# Mutating a nanobody against UPF0223 protein H1Z91_10450

The target, UPF0223 protein H1Z91_10450 from Bacillota: MQEYQYPLDLDWTTDEMVIVMKMWEDLERANEKGINNEAFLKTYQQFKTVVKSIGEEKRLGREFEKASGYSLYRTVQQAKKNPNKNLRMNG

The starting binder, a 121-residue nanobody: QGQLVESGGGLVQPGGSLRLSCADAGDISTVLFLAWYRQAPGKERELVARIKLFGSADYADFVKGRFTISRDNAKSTLYLQMNSLKPEDTAMYYCARARIWSTSVSAVDYWGQGTRVTVSA

A model of the two together, with the target as the first chain:
């Protein structure tokens, strides 16, 4: 059963919301069909401009992982190991 | 505000193609999930295809390879390109928007009025 909501913060502006939504969608791509590692890390850099504190990033990442099964932390670490093309978190 | 208006349905022979459109009077650039559902007479509404804000898409097993969902956020329009149509594709087709990534009809926030697709010889 794949039913979940994206973690949201009502204090985000529209532009901030769009940036964060892209992080969640690219995290899903990385864990499902795959994604270019450089593109994924660029999205992560933009996400960090909105979610600046490490504590908040961990909280949101855990919330998303609890809902989806996909780990922001592990996916970012994997993308950094091989900054070349295409990340797919299936093995 | 979501007023969803489907168009593009019609009568088509088996093997034919149709392109469905769903226009939203509101801005869809922050609408997380859009989808096409269908309902054949006497059957429950079922997911056909769904698409996320930045274009990631899923398809029901019965339509993979034949249909393509897409969204144009600038035009506030959702599309379904339907190729290689079969008689069993005959149904009312509905566009939908949701904030929950789910195949359940109960997760849909807004439905369109539907457009009829008939595939018969």
């Amino acid at each position: 059963m794949q039913e979940y909501q994206y973690p949201l913060d009502l204090d985000w502006t529209t532009d901030e919301m769009v940036i964060v939504m892209k992080m969640w969608e690219d995290l899903e791509r990385a864990n499902e069909k795959g994604i270019n590692n450089e593109a994924f890390l660029k999205t992560y850099q933009q996400f960090k401009t909105v979610v600046k504190s490490i504590g908040e990033e961990k909280r949101l990442g855990r919330e998303f992982e609890k809902a989806s099964g996909y780990s922001l932390y592990r996916t970012v670490q994997q993308a950094k190991k091989n900054p070349n093309k295409n990340l797919r978190m299936n093995g | 505000q979501g007023q969803l208006v489907e168009s593009g349905g019609g009568l088509v022979q088996p093997g034919g193609s149709l392109r469905l459109s769903c226009a939203d009077a509101g801005d869809i650039s922050t609408v997380l999930f859009l989808a096409w559902y269908r309902q054949a007479p006497g059957k429950e509404r079922e997911l056909v295809a769904r698409i996320k804000l930045f274009g990631s898409a899923d398809y029901a097993d019965f339509v993979k390879g034949r249909f393509t969902i897409s969204r144009d956020n600038a035009k506030s329009t959702l599309y379904l390109q339907m190729n290689s149509l079969k008689p069993e594709d005959t149904a009312m087709y509905y566009c939908a928007r949701a904030r929950i990534w789910s195949t359940s009809v109960s997760a849909v926030d807004y439905w369109g009025q539907g457009t009829r697709v008939t595939v018969s010889a």

The site combines the target's N-terminal loop, M1 through Y6, with its helical residues T14, V18, M21, K22, E25, E28, R29, E32 and K33. Numbering runs sequentially along each chain rather than by an antibody scheme.

All structures and outcomes here are a model's predictions, plausible but untested by experiment. Each candidate is made from, and compared with, the best design so far, called the template. The first template is the starting binder, which the model cannot place reliably on the target.

## The CDR loops

Problem: What does K52S do in the binder's CDR2?

Solution: K52S is expected to hurt. It removes a long, positive side chain, but neither version has a reliable placement, so contacts cannot explain the loss.

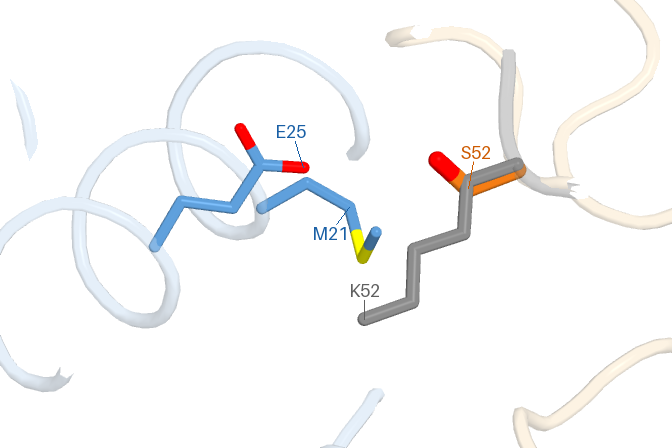
K52S near target M21 and E25, with the old binder laid onto the new pose, the old side chain gray, the new orange and target residues blue. Here and below, any dashes link polar atoms that lie close in one sampled model; the discussion ignores those that don't recur across predictions.

Problem: How does I100W in CDR3 fare?

Solution: I100W scores about level with the template and is not kept. The tryptophan rests against target Q5, without evident benefit.

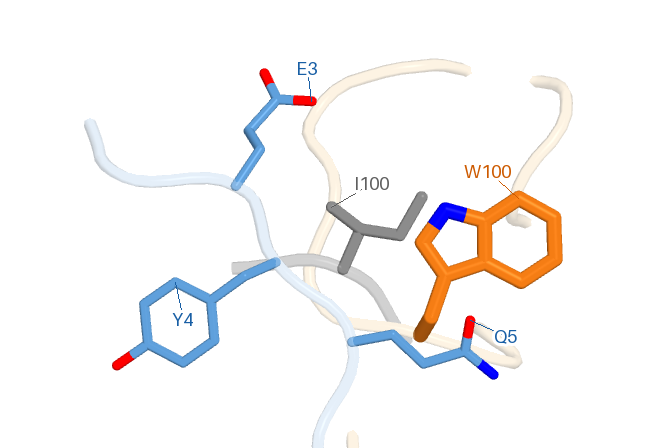
I100W with target E3, Y4 and Q5.

Problem: What follows from pairing L32I in CDR1 with I100L in CDR3?

Solution: The pair is predicted to be neutral, so the template stays. Both mutations only rearrange hydrophobic branches, and the binder's placement remains uncertain.

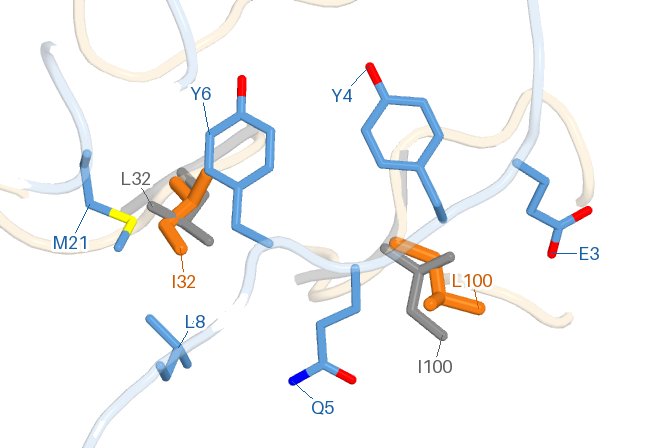
L32I and I100L with target E3 through Y6, L8 and M21.

Problem: How do K52M and S56Q act together in CDR2?

Solution: They bring a predicted loss. Methionine keeps much of lysine's length without its charge, and glutamine is longer than serine. With paired mutations and no trustworthy pose, the cause stays open.

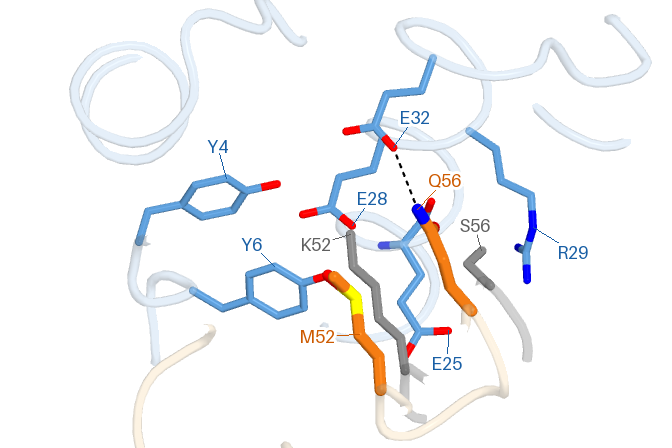
K52M and S56Q with target Y4, Y6, E25, E28, R29 and E32.

## CDR3 and the target's N-terminal loop

Problem: What is the effect of S102T with S104R?

Solution: This candidate scores above the template and replaces it. The model now settles on a pose in which binder T102 lies against target E3 and hydrogen-bonds to it, while binder R104 forms a salt bridge with the same glutamate. A hydroxyl and a positive charge both suit a carboxylate, though this comparison cannot divide the credit.

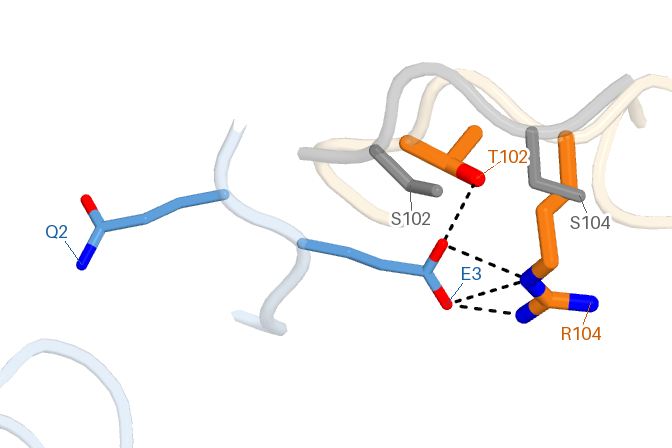
S102T and S104R with target Q2 and E3.

Problem: What does T103Y do between those two positions?

Solution: T103Y gives a large predicted gain and is carried forward. Threonine reaches only target M1, whereas tyrosine lies along M1, Q2 and E3. Its broad ring probably offers the loop more surface to settle against.

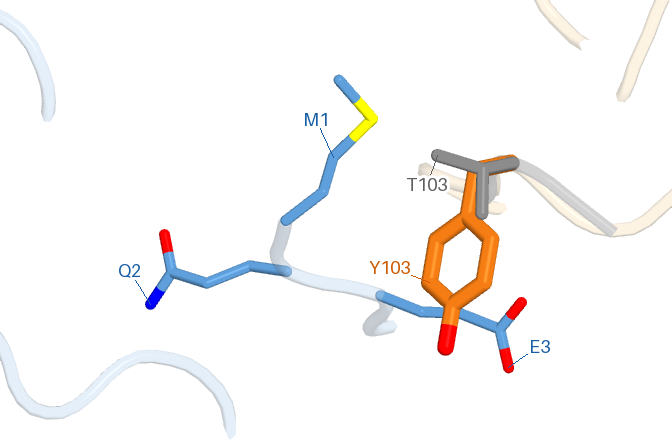
T103Y with target M1, Q2 and E3.

Problem: How does the reversion T102S compare?

Solution: T102S is predicted to destabilize the complex greatly. Serine keeps the hydrogen bond and packing with target E3, but binder I100 and R104 stop packing against E3, and binder Y103 loses target Q2. Threonine's extra methyl group may hold CDR3 in a shape that serves its neighbors.

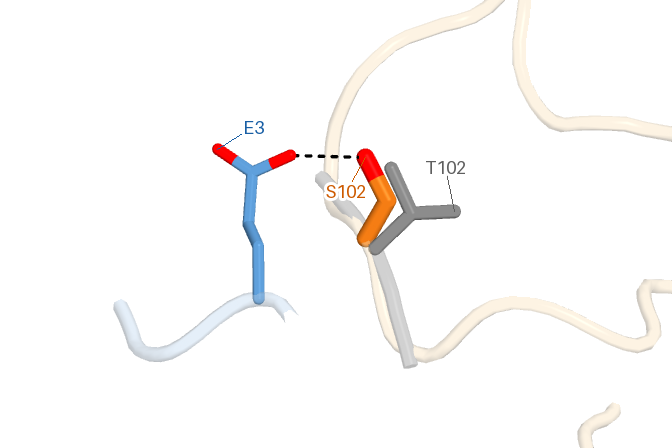
T102S with target E3.

## CDR2 and CDR3 across the helical face and loop

Problem: What happens with F54Y in CDR2?

Solution: F54Y scores far below the template. Phenylalanine nestles among target V18, M21, K22 and E25. Tyrosine keeps most of this, but trades packing against V18 for a hydrogen bond to its backbone. The spot seems to prefer a nonpolar ring tip, perhaps because burying a hydroxyl costs more than the bond repays.

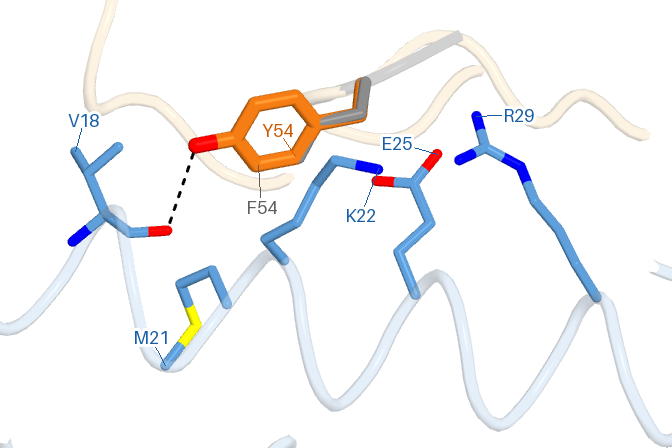
F54Y with target V18, M21, K22, E25 and R29.

Problem: How do A98L and Y103S fare together in CDR3?

Solution: The pair is expected to hurt. Binder position 98 makes no lasting target contact in either form, while serine at 103 only grazes target M1 and E3. Losing the ring's packing is the likely cause, although an effect of A98L cannot be excluded.

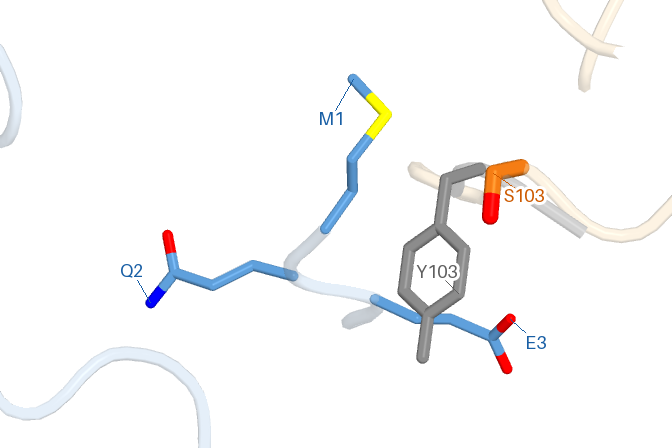
Y103S with target M1, Q2 and E3.

Problem: What does L53I do in CDR2?

Solution: L53I makes little predicted difference and is not adopted. Both side chains merely brush target M21 and E25, so moving the branch probably changes little.

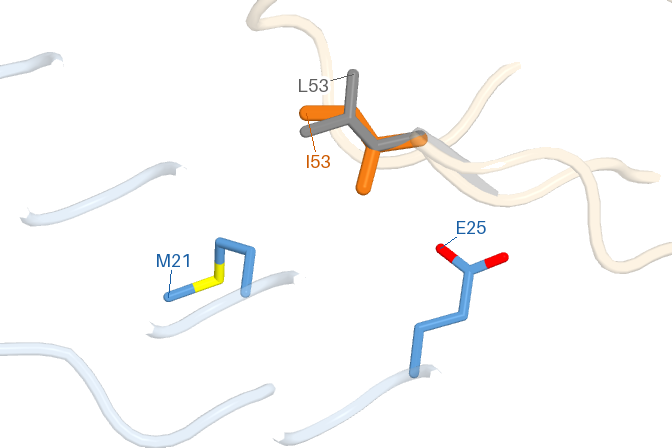
L53I with target M21 and E25.

Problem: How does the CDR3 reversion R104S compare?

Solution: A large predicted loss follows. The salt bridge and packing with target E3 vanish, and serine only skims target Y4 and Q5. The binder shifts: its W101 meets target M17 and M21, but its F33, K52 and I100 lose their packing against target Y6, E28 and E3, respectively. The arginine appears to anchor the whole orientation.

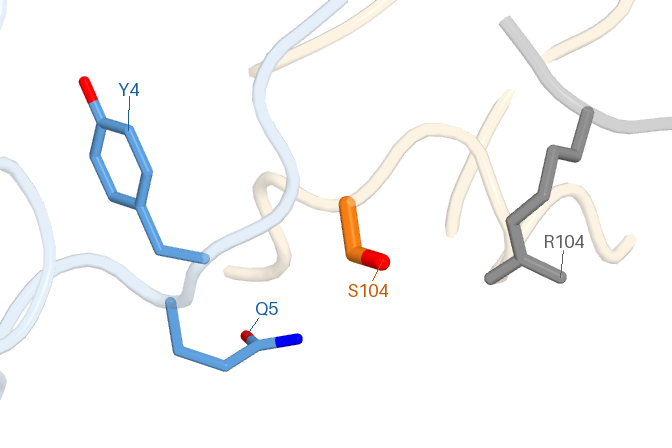
R104S with target Y4 and Q5, the old binder laid onto the new pose.

Problem: What is the effect of I100K in CDR3?

Solution: I100K scores below the template. Like isoleucine, lysine lies against target E3 and Q5, and it adds a salt bridge to E3, so the contacts do not explain the loss. Possibly a second positive charge adds little where binder R104 already pairs with E3, yet is costly to shield from water.

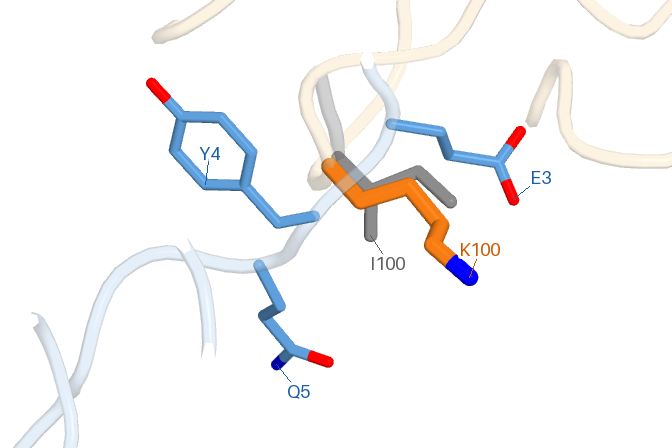
I100K with target E3, Y4 and Q5.

## In and around CDR2

Problem: What follows from combining G55Y with S56F?

Solution: The predicted result is a tie, and the template stands. Both positions keep their backbone hydrogen bonds to target E25. Binder Y55 adds packing and hydrogen bonds to target K22 and D26, while binder F56 spreads from target E25 to K33. However, serine's side-chain bonds to target E25 and R29 disappear, and neighboring contacts rearrange. The added surface may simply offset the lost polar bonds.

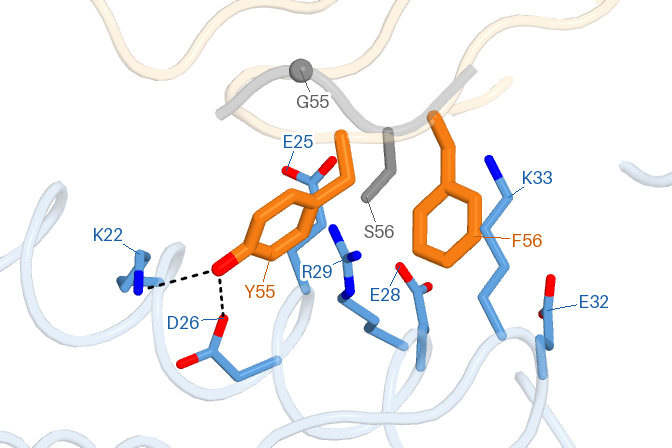
G55Y and S56F with target K22, E25, D26, E28, R29, E32 and K33.

Problem: How does K52H fare?

Solution: K52H is expected to hurt badly. Lysine runs alongside target E25 and E28 and forms a salt bridge with E28; with histidine, the model finds no reliable pose. A shorter, mostly uncharged side chain probably cannot serve this acidic patch.

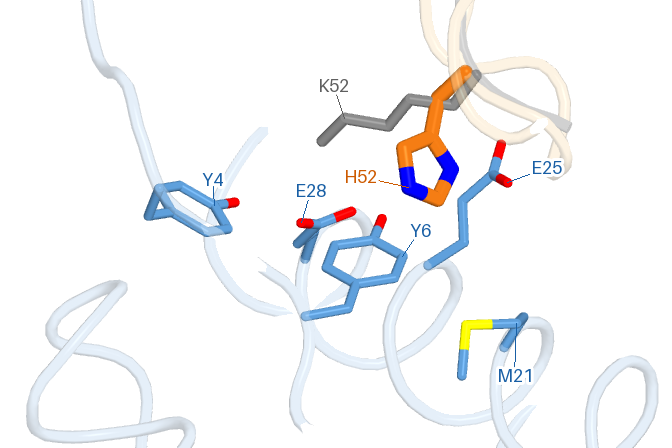
K52H laid onto the earlier design's pose, with target Y4, Y6, M21, E25 and E28.

Problem: What does D58G do?

Solution: D58G is predicted to destabilize the complex. Aspartate's faint contact with target M1 is lost, and binder Y103 no longer lies against target Q2. So slight a contact explains little, though glycine's flexibility may loosen the surrounding structure.

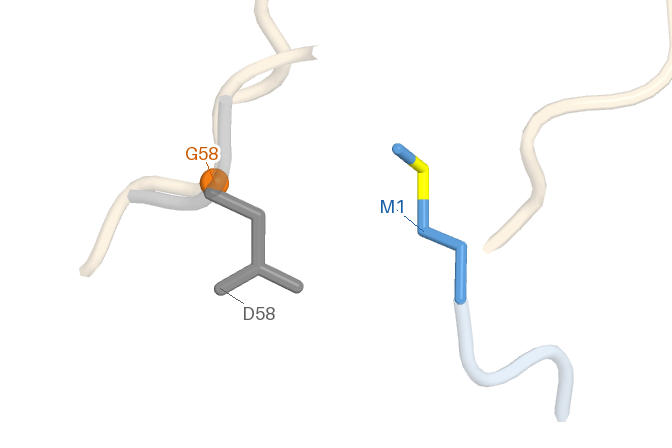
D58G with target M1.

Problem: How does S56I perform alongside I100T in CDR3?

Solution: Together they score below the template. Binder I56 keeps the backbone bond to target E25 but lacks the hydroxyl that bonds to E25 and R29. Binder T100 gives up packing against target E3 and Q5 for glancing contact with Y4 and Q5. Either mutation could be responsible, and new contacts elsewhere, such as binder T30 against target T14, apparently do not compensate.

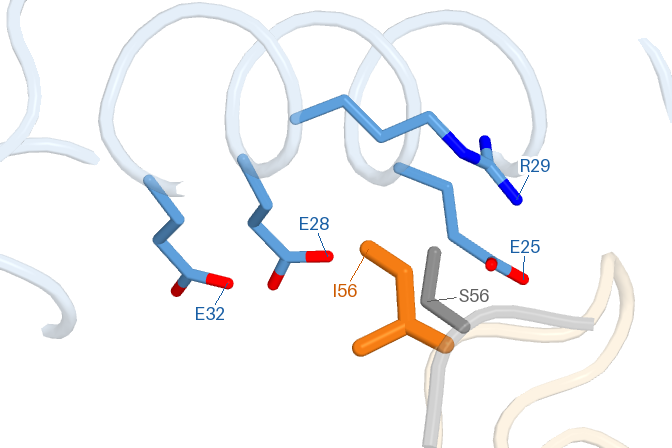
S56I with target E25, E28, R29 and E32.

Problem: What happens with D58W?

Solution: D58W brings a large predicted loss. Tryptophan presses against target M1, which aspartate hardly reaches, but the binder moves. Its W101 and Y103 find new contacts, while its R50 loses a hydrogen bond to the target Q2 backbone and its F33 and K52 stop packing against target Y6 and E28. The bulky ring likely forces a poorer fit.

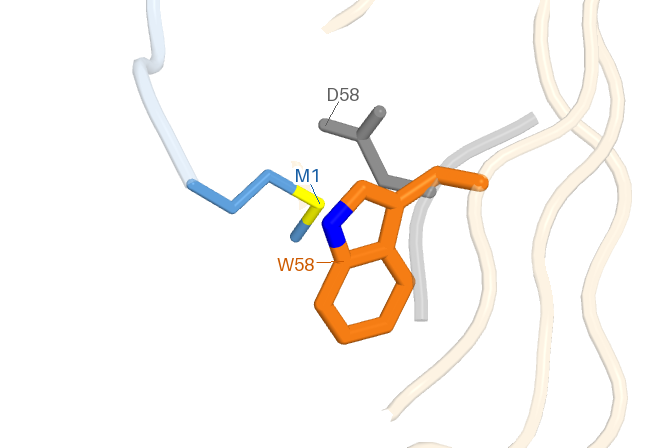
D58W with target M1.

Problem: What is the effect of K52R?

Solution: K52R is predicted to stabilize the complex greatly and joins the template. Arginine keeps lysine's contacts with target E25 and E28, and adds a salt bridge to target E32 and a hydrogen bond to target Y4. Elsewhere, binder L32 meets target Y6 and the binder's L53 backbone bonds to target E25, while binder S56 trades its bond to target R29 for packing. Arginine's long reach and broad, charged tip seem to link the target's helical face and loop, consistent with the losses in candidates carrying serine, methionine or histidine here.

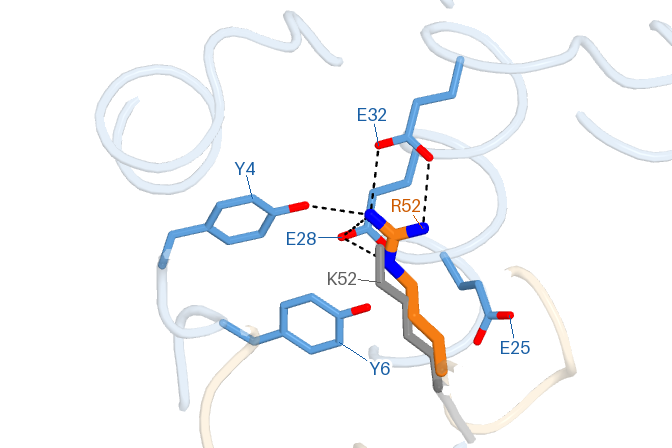
K52R with target Y4, Y6, E25, E28 and E32.

## The whole interface

The best design carries K52R, S102T, T103Y and S104R. It scores far above the starting binder, and its interface is predicted with confidence.

Its sequence: QGQLVESGGGLVQPGGSLRLSCADAGDISTVLFLAWYRQAPGKERELVARIRLFGSADYADFVKGRFTISRDNAKSTLYLQMNSLKPEDTAMYYCARARIWTYRVSAVDYWGQGTRVTVSA

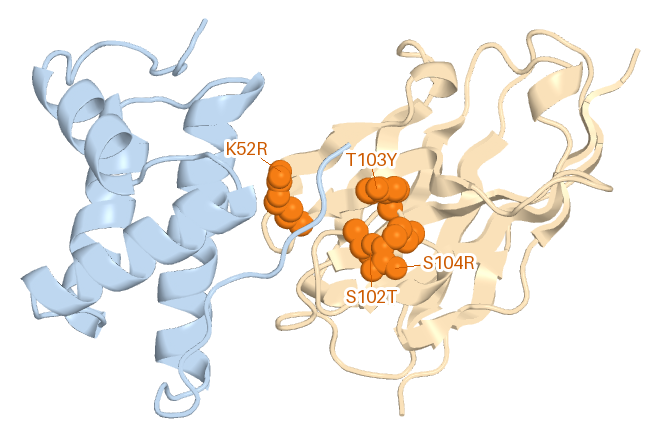
The final complex, with the target pale blue, the binder pale orange and side chains that differ from the start as orange spheres.

Along the target's N-terminal loop, the predictions favor threonine at binder position 102 and arginine at 104, both engaging target E3, with tyrosine between them covering target M1 through E3. Binder W101 pairs backbone to backbone with target Y4. Position 100 seems to prefer a hydrophobic side chain, though its tolerance of tryptophan and leucine is seen only in the poorly placed starting binder.

On the helical face, they favor arginine at binder position 52 for target E28 and E32, and phenylalanine at 54 against target V18 and M21. The backbone of binder residues 53 through 56 holds target E25, joined by the S56 hydroxyl.

The predictions argue against short or uncharged residues at binder position 52, serine at 102 or 104, a ring hydroxyl at 54, lysine at 100, and glycine or tryptophan in place of D58. Extra contacts alone are no guide: a new bond or larger ring is expected to help most when it preserves the pose and the contacts around it.